The target is a PqqD family protein from the Terrabacteria group.

Target sequence: MKIKEGFVLREIAGKAVVIAVGEASKTFHGMINLNSAGKDIWQGVADGLNEDEIAKRLTEIYEVDLETAKEDTHRLVQKMYEAGVVEG

Starting antibody Fv, numbered sequentially along each chain: VH: EVQLVESGGGVVQPGGSLRLSCVASGFTVSDYTMNWVRQAPGKGLEWVAFVRDDGGEKYYAESVRGRFTISRDDSKNTVFLQMDSLRPEDTAIYYCAKVMKRYGYPQIPHEMLHWGQGTLVTVSS VL: QSALTQPASVSGSPGQSITISCTGTSSDVGDLNDVSWYRQHPGEAPKAIIFDEFLRVSGISNRFSGSKFGNTASLTISGLQAEDEADYYCAAEASNNSILFGGGTKVTVL

Modelled complex:
Amino acid sequence: MKIKEGFVLREIAGKAVVIAVGEASKTFHGMINLNSAGKDIWQGVADGLNEDEIAKRLTEIYEVDLETAKEDTHRLVQKMYEAGVVEG
Amino acid sequence: EVQLVESGGGVVQPGGSLRLSCVASGFTVSDYTMNWVRQAPGKGLEWVAFVRDDGGEKYYAESVRGRFTISRDDSKNTVFLQMDSLRPEDTAIYYCAKVMKRYGYPQIPHEMLHWGQGTLVTVSS
Amino acid sequence: QSALTQPASVSGSPGQSITISCTGTSSDVGDLNDVSWYRQHPGEAPKAIIFDEFLRVSGISNRFSGSKFGNTASLTISGLQAEDEADYYCAAEASNNSILFGGGTKVTVL
Repeated sequence: MKIKEGFVLREIAGKAVVIAVGEASKTFHGMINLNSAGKDIWQGVADGLNEDEIAKRLTEIYEVDLETAKEDTHRLVQKMYEAGVVEG
Repeated sequence: EVQLVESGGGVVQPGGSLRLSCVASGFTVSDYTMNWVRQAPGKGLEWVAFVRDDGGEKYYAESVRGRFTISRDDSKNTVFLQMDSLRPEDTAIYYCAKVMKRYGYPQIPHEMLHWGQGTLVTVSS
Repeated sequence: QSALTQPASVSGSPGQSITISCTGTSSDVGDLNDVSWYRQHPGEAPKAIIFDEFLRVSGISNRFSGSKFGNTASLTISGLQAEDEADYYCAAEASNNSILFGGGTKVTVL
């Protein structure tokens, strides 16, 4: 899986926001707000990691066990697929 | 395994003082932001104070500022709450709480991952 | 008088989904982007459920999930069960770097 072309993470008013740029901005006009963990998951997808690798990275940052991290990663990644910002 | 045990609660008259202790095991208190949170009988949760992991900076609710002092003794792995000039509205169960560590990021003081069972403070005449 | 507003109570039948809201009032709330959720069964200490929308605490059922829309954070409990009957609190940072708790929501399972 990977970030669909035309979607970028920006800091706007101190918040992490996913926005559409270029051709994607013609069909996607919203913004997706990400908190701290959401930023880490987004960056993992952008870095080419799969969900298991992302979950492992979360356990290295937060006091969370691997199975909980896998479930939470999957939930957010599914939301990203549903919003049309992740593909593959 | 992480444990937090509060003690030092009791009955005291208005204007009196108490010192609460929170003995930690399973972690080093100086590595974590530590909170005191209270709950008056039949009421919700109210944050009282925290001391930060880095640099030990201390923060207080306005309702207790100037009367309560949070501190820690790293040699005893213990957090304290010195409560002076006590009022009837300070009557509550007082909980000690350990904040979640964020490796590579500042800790967020309201992310209270582990809690003790609390100690009761009653301020009445 | 909390700057974080929660409904006083929410009820549901076993197996249903319920949602508890936590709404920040204007200038007294700092960044509502990071909201913590706590559950308290009668006579017990609070227990953490979810931090930062996505970080579910180890040992907490995956029936619990967090979300945010505007200045409102929400805790959703799917597949409601008898043990979910408890008081629930949100917490966030105030604009003066103190901590705010919501007033609490009593969940009743019918």

All structures and binding outcomes here are computed predictions, not measurements.

## Step 1: VH R102I

Q: VH Arg102, in CDR-H3, hydrogen-bonds to target Ser36 and rests against target Tyr62. Can isoleucine stand in?

A: The substitution is expected to hurt badly, and the complex can no longer be placed with confidence. Isoleucine probably lacks the reach and polar tip this spot calls for. The starting sequence remains the working design.

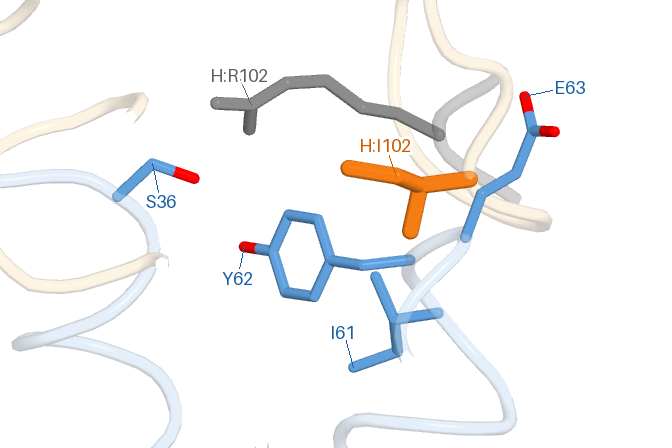
VH R102I laid onto the earlier pose, with the old side chain gray, the new one orange, and target Ser36, Ile61, Tyr62 and Glu63 blue. Here and below, any dashes link polar atoms that lie close in one sampled model; some don't hold up in repeat predictions, and the text doesn't count them.

## Step 2: VL R56Y

Q: VL Arg56, in CDR-L2, forms salt bridges with target Glu71 and Asp72 and touches Thr68, but lies near the target's like-charged Arg75. How does tyrosine fare?

A: It underperforms severely in silico, with no reliable pose. The salt bridges likely matter more than any relief from repulsion.

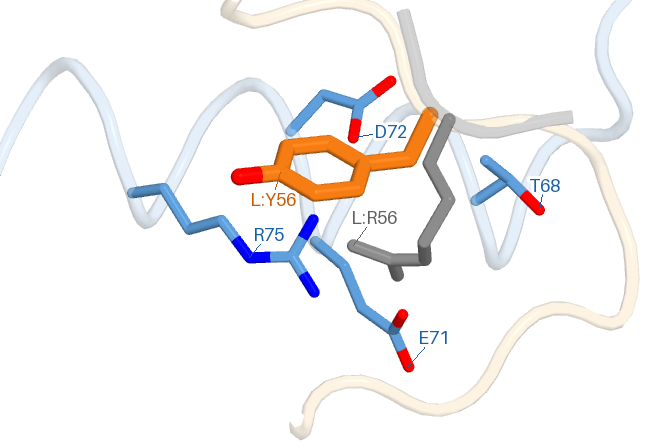
VL R56Y beside target Thr68, Glu71, Asp72 and Arg75.

## Step 3: VH Y105F

Q: VH Tyr105, in CDR-H3, hydrogen-bonds to target Asp40 and leans on Ile61. What if phenylalanine removes just the hydroxyl?

A: The result is a far poorer predicted binder whose placement is uncertain. Since the ring is retained, the polar link to target Asp40 seems important.

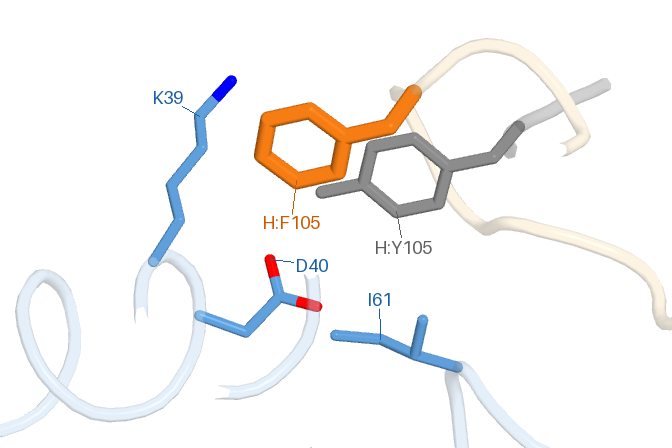
VH Y105F with target Lys39, Asp40 and Ile61.

## Step 4: VL I99V

Q: VL Ile99, in CDR-L3, has no consistent contact with the target. Does trimming it to valine matter?

A: The prediction is essentially unchanged. Valine makes no lasting contact either, and the working design keeps isoleucine.

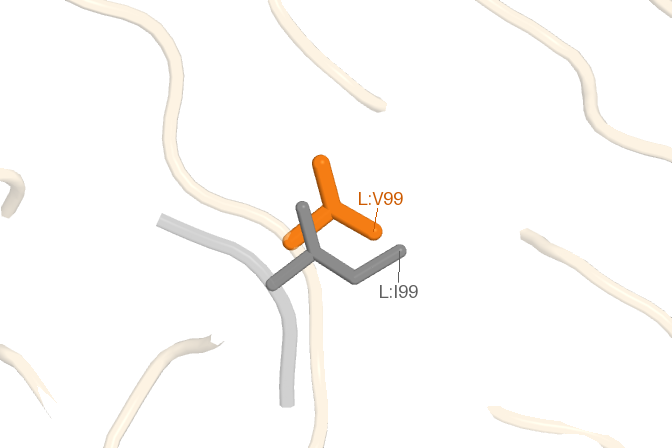
VL I99V, with no target residue close enough to draw.

## Step 5: VH L113W

Q: VH Leu113, in CDR-H3, sits against target Glu63. What does the much larger tryptophan do?

A: It is expected to hurt. No dependable pose emerges, but the bulky ring may crowd the CDR-H3 residues gathered around target Glu63.

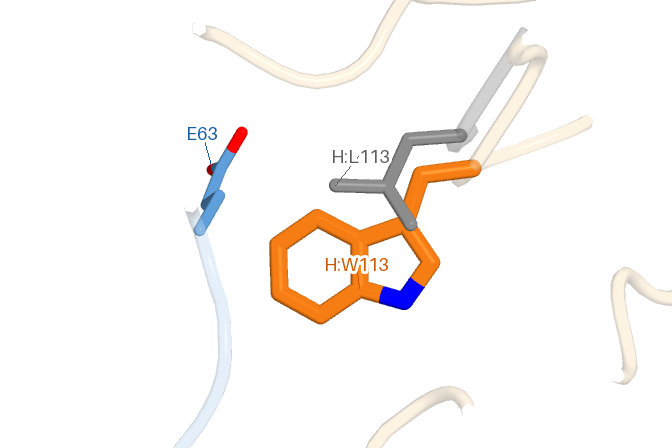
VH L113W next to target Glu63.

## Step 6: VH Y103P

Q: VH Tyr103, in CDR-H3, touches target Ile61, and their backbones share a hydrogen bond. How does proline behave here?

A: Predicted binding is much poorer, and the docking becomes uncertain. Proline has no backbone NH and restricts the chain's shape, either of which could disrupt that pairing.

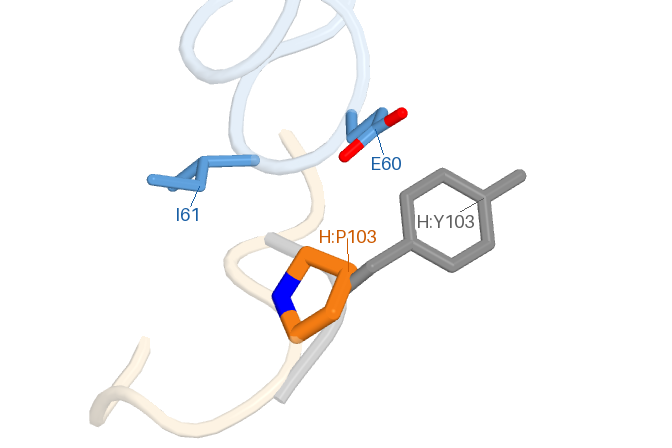
VH Y103P with target Glu60 and Ile61.

## Step 7: VH M100I

Q: VH Met100, in CDR-H3, lies against target Glu63. What happens with isoleucine, another hydrophobic residue?

A: It underperforms in silico and yields no trustworthy pose. A side chain that branches near the backbone may fit less easily than slender, flexible methionine.

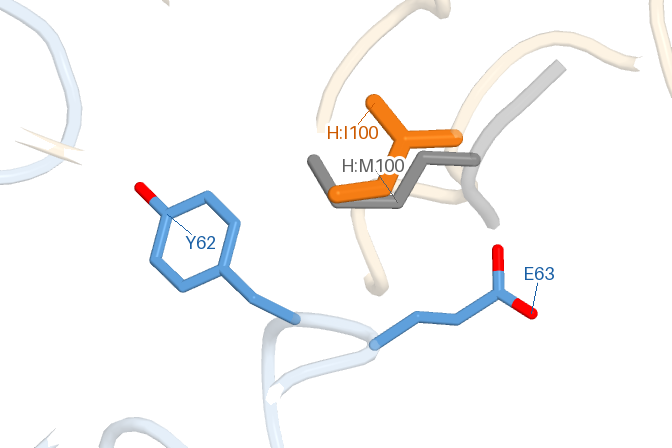
VH M100I near target Tyr62 and Glu63.

## Step 8: VH Y105L

Q: Can leucine replace VH Tyr105, with its hydrogen bond to target Asp40 and its packing against Ile61?

A: This variant is a poorer predicted binder, with no well-defined placement. Like phenylalanine, leucine offers target Asp40 no polar partner, a plausible cause of both losses.

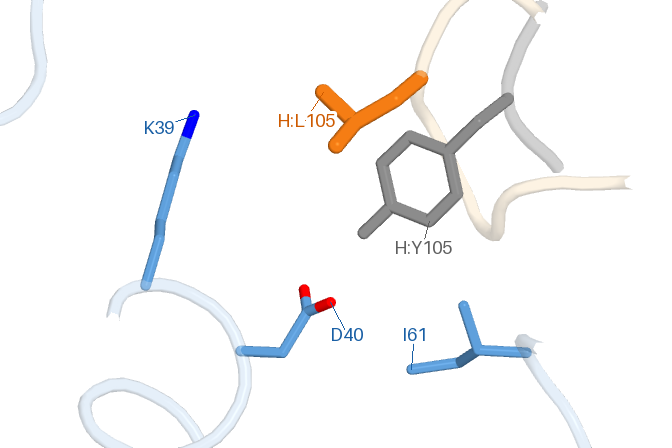
VH Y105L with target Lys39, Asp40 and Ile61.

## Step 9: VH Y103V

Q: VH Tyr103 meets target Ile61 through packing and a backbone hydrogen bond. What does valine do in its place?

A: It outperforms tyrosine in silico and enters the working design. Both contacts survive, suggesting that the position needs an ordinary backbone more than a ring. Elsewhere, VL Ser58 loses a hydrogen bond to the side chain of target Asp65. The contacts do not explain the gain itself.

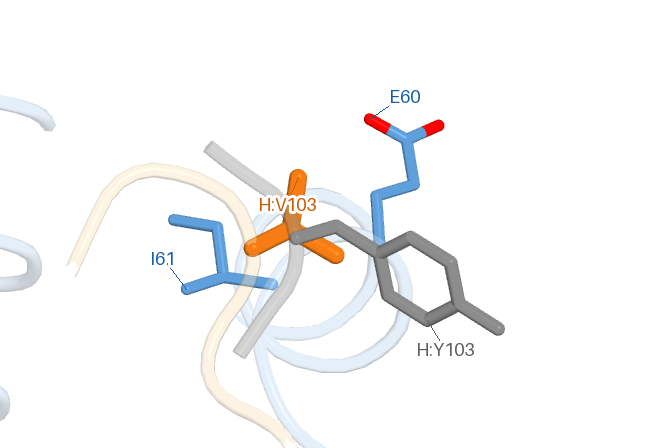
VH Y103V with target Glu60 and Ile61.

## Step 10: VH K101R

Q: VH Lys101, in CDR-H3, touches target Glu63 and bonds to it through its own backbone. Does arginine, with the same charge, make a difference?

A: It is expected to help and is carried forward. VH Arg101 keeps those contacts and adds hydrogen bonds to the target backbone at Thr59, Ile61 and Tyr62. Its broad guanidinium group can donate in several directions, which probably outweighs two losses: VL Arg56 packing against target Asp72, and a backbone hydrogen bond from VL Asn62 to target Arg75.

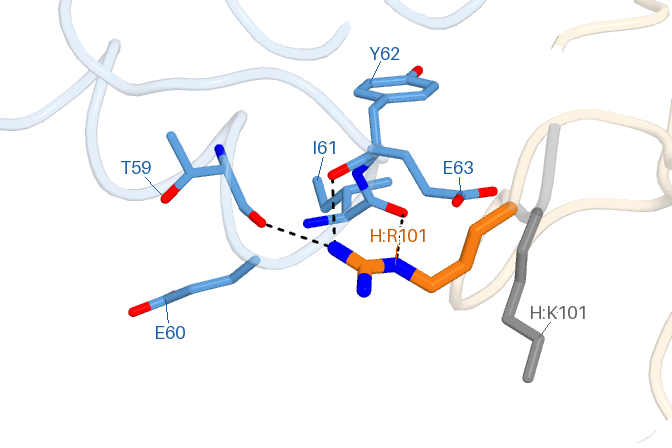
VH K101R alongside target Thr59 through Glu63.

## Step 11: VH Y105T

Q: VH Tyr105 now contacts target Ser36, Asp40 and Ile61, still hydrogen-bonding to Asp40. Can threonine's hydroxyl do the same job?

A: Threonine gives a poorer predicted binder. It holds no steady contact with the target, presumably because it is too short. VH Arg101 also loses its bond to the backbone of target Ile61, although VL Leu55 picks up target Val64.

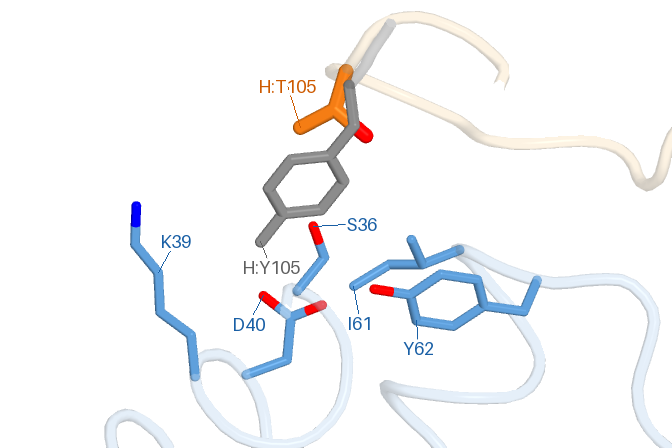
VH Y105T among target Ser36, Lys39, Asp40, Ile61 and Tyr62.

## Step 12: VH Y105K

Q: What if lysine takes over from VH Tyr105 against target Ser36, Asp40 and Ile61?

A: The variant outperforms the working design in silico and replaces it. VH Lys105 forms a salt bridge with target Asp40 while still touching Ile61, so a long chain with a positive tip appears to serve both neighbors. VL Phe54 also gains contact with target Lys79, and VL Leu55 with target Val64.

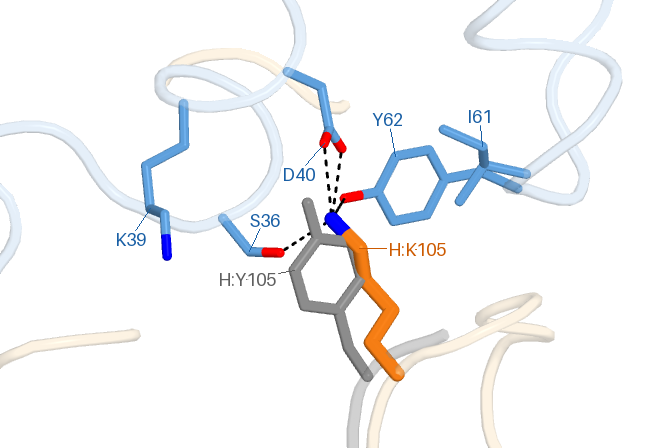
VH Y105K among target Ser36, Lys39, Asp40, Ile61 and Tyr62.

## Step 13: VH R101K

Q: VH Arg101 currently bonds to the target backbone at Thr59 and Tyr62 and also engages Glu63. With VH Lys105 in place, what does returning to lysine do?

A: The reversal is expected to hurt, so arginine stays. Lysine retains the contacts with target Glu63 but drops the bonds to Thr59 and Tyr62, supporting the idea that these underlie arginine's advantage. VH His114 also loses a hydrogen bond to target Glu63, and VL Leu55 leaves target Val64.

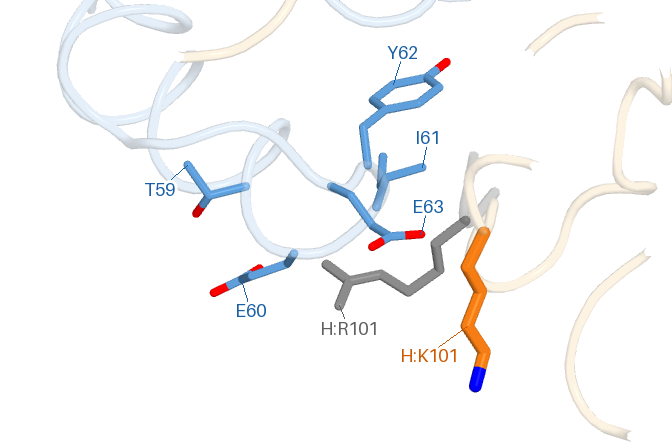
VH R101K alongside target Thr59 through Glu63.

## Step 14: VL E53D

Q: VL Glu53, in CDR-L2, makes a salt bridge with target Lys79. What follows from shortening it to aspartate?

A: This is a better predicted binder and becomes the working design. VL Asp53 trades the salt bridge for a hydrogen bond to target Asn35. Its neighbor VL Asp52 gains packing against target Ser36 and bonds to the backbone of Ser36 and Ala37.

The shorter side chain may let the loop settle against the start of that target helix. That apparently offsets lost contacts between VH His114 and target Glu63, VL Asn33 and target Lys15, and VL Phe54 and target Arg75.

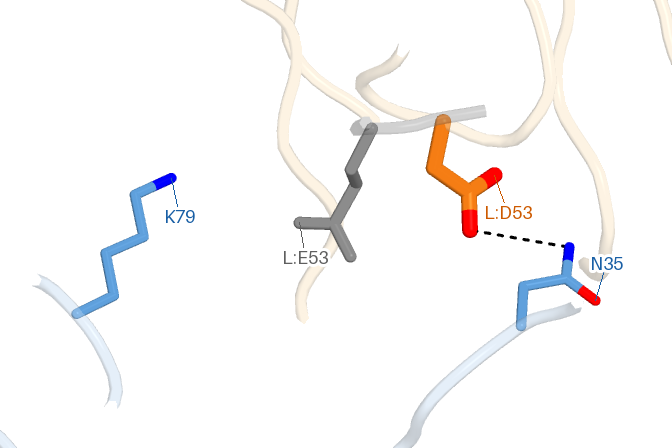
VL E53D with target Asn35 and Lys79.

## Step 15: VL S58V

Q: VL Ser58, in CDR-L2, touches target Asp65 and hydrogen-bonds to its backbone. How does valine compare?

A: It underperforms by a wide margin in silico. Valine contacts target Val64 instead, and VL Asp52 gains a backbone hydrogen bond to target Asn35. Neither seems to compensate for losing serine's polar hold on the target loop.

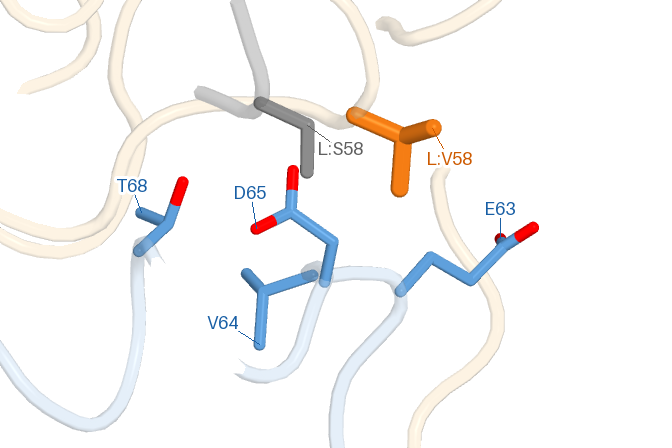
VL S58V near target Glu63, Val64, Asp65 and Thr68.

## Step 16: VL I99V

Q: VL Ile99 still makes no regular contact with the target. Does valine act differently in the present working design?

A: The outcome is again about neutral, probably because neither residue engages the target. Isoleucine stays.

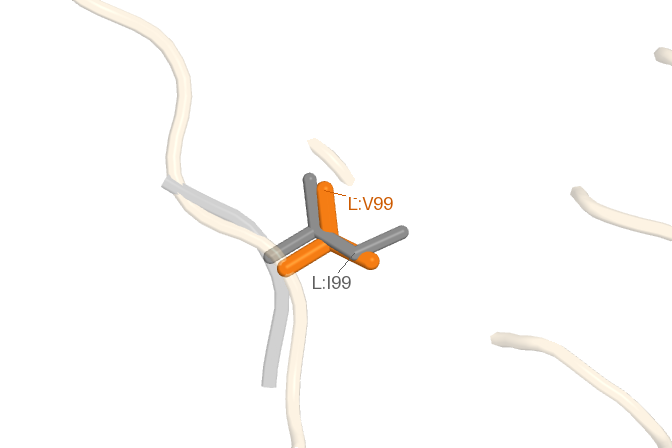
VL I99V, with no target residue within drawing range.

## Step 17: VL F54T

Q: VL Phe54, in CDR-L2, nestles among target Ala37, Gly38, Ile41, Asp72 and Leu76. What does small, polar threonine do there?

A: It is expected to hurt and is not kept. Threonine hydrogen-bonds to target Asn35, as does the backbone of VL Asp52, but the ring's packing disappears. VL Asp53 loses its bond to target Asn35, VL Arg56 its packing against target Asp72, and VH Met100 its contact with target Tyr62. Filling this largely nonpolar patch likely counts for more than the new hydrogen bonds.

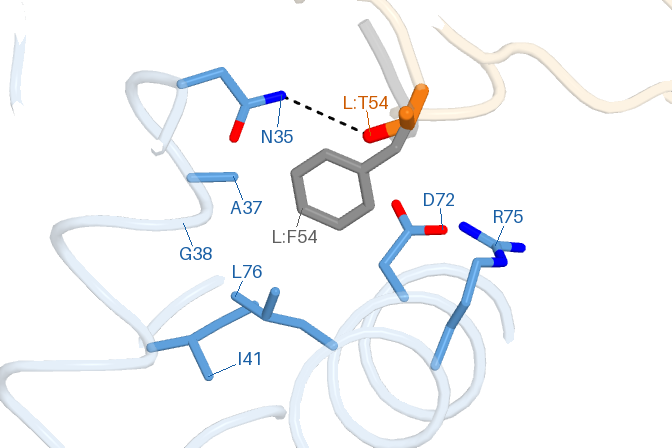
VL F54T amid target Asn35, Ala37, Gly38, Ile41, Asp72, Arg75 and Leu76.

## The final design

The best design comes from step 14 and carries VH K101R, Y103V and Y105K with VL E53D. It is a far better predicted binder than the start, with a confidently modelled interface.

Final sequence: VH: EVQLVESGGGVVQPGGSLRLSCVASGFTVSDYTMNWVRQAPGKGLEWVAFVRDDGGEKYYAESVRGRFTISRDDSKNTVFLQMDSLRPEDTAIYYCAKVMRRVGKPQIPHEMLHWGQGTLVTVSS VL: QSALTQPASVSGSPGQSITISCTGTSSDVGDLNDVSWYRQHPGEAPKAIIFDDFLRVSGISNRFSGSKFGNTASLTISGLQAEDEADYYCAAEASNNSILFGGGTKVTVL

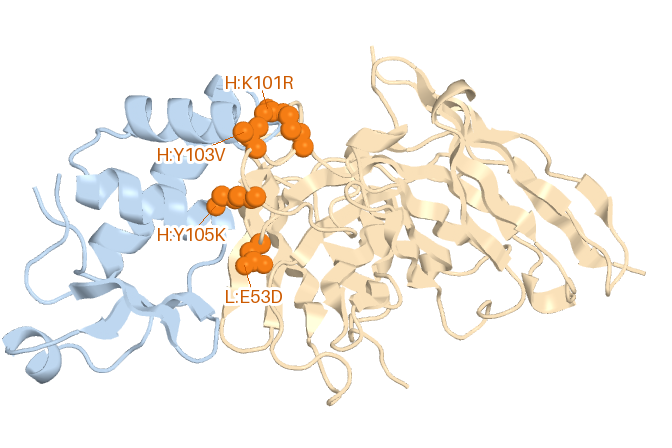
The whole final complex, with the target pale blue, the binder pale orange and side chains that differ from the start as orange spheres.

## What this target wants

The predictions favor an interface carried by CDR-H3 and CDR-L2. CDR-H3 follows the target from Thr59 to Glu63, where arginine at VH 101 bonds to exposed backbone and valine at VH 103 preserves the backbone pairing with Ile61. VH 105 does best with a long side chain whose polar tip reaches target Asp40, with lysine leading those tried. VH Arg102 rests on target Tyr62, while VH Lys98, Met100 and Leu113 surround target Glu63.

In CDR-L2, the predictions favor aspartate at VL 53 beside target Asn35 and a large hydrophobic ring at VL 54 against target Ile41 and Leu76. They also prefer arginine at VL 56 facing target Glu71 and Asp72, and serine at VL 58 for the backbone of target Asp65.

Substitutions expected to hurt include proline at VH 103, short or nonpolar residues at VH 105, isoleucine at VH 100 or 102, and tryptophan at VH 113. The predictions likewise argue against giving up the ring of VL Phe54, the charge of VL Arg56 or the hydroxyl of VL Ser58.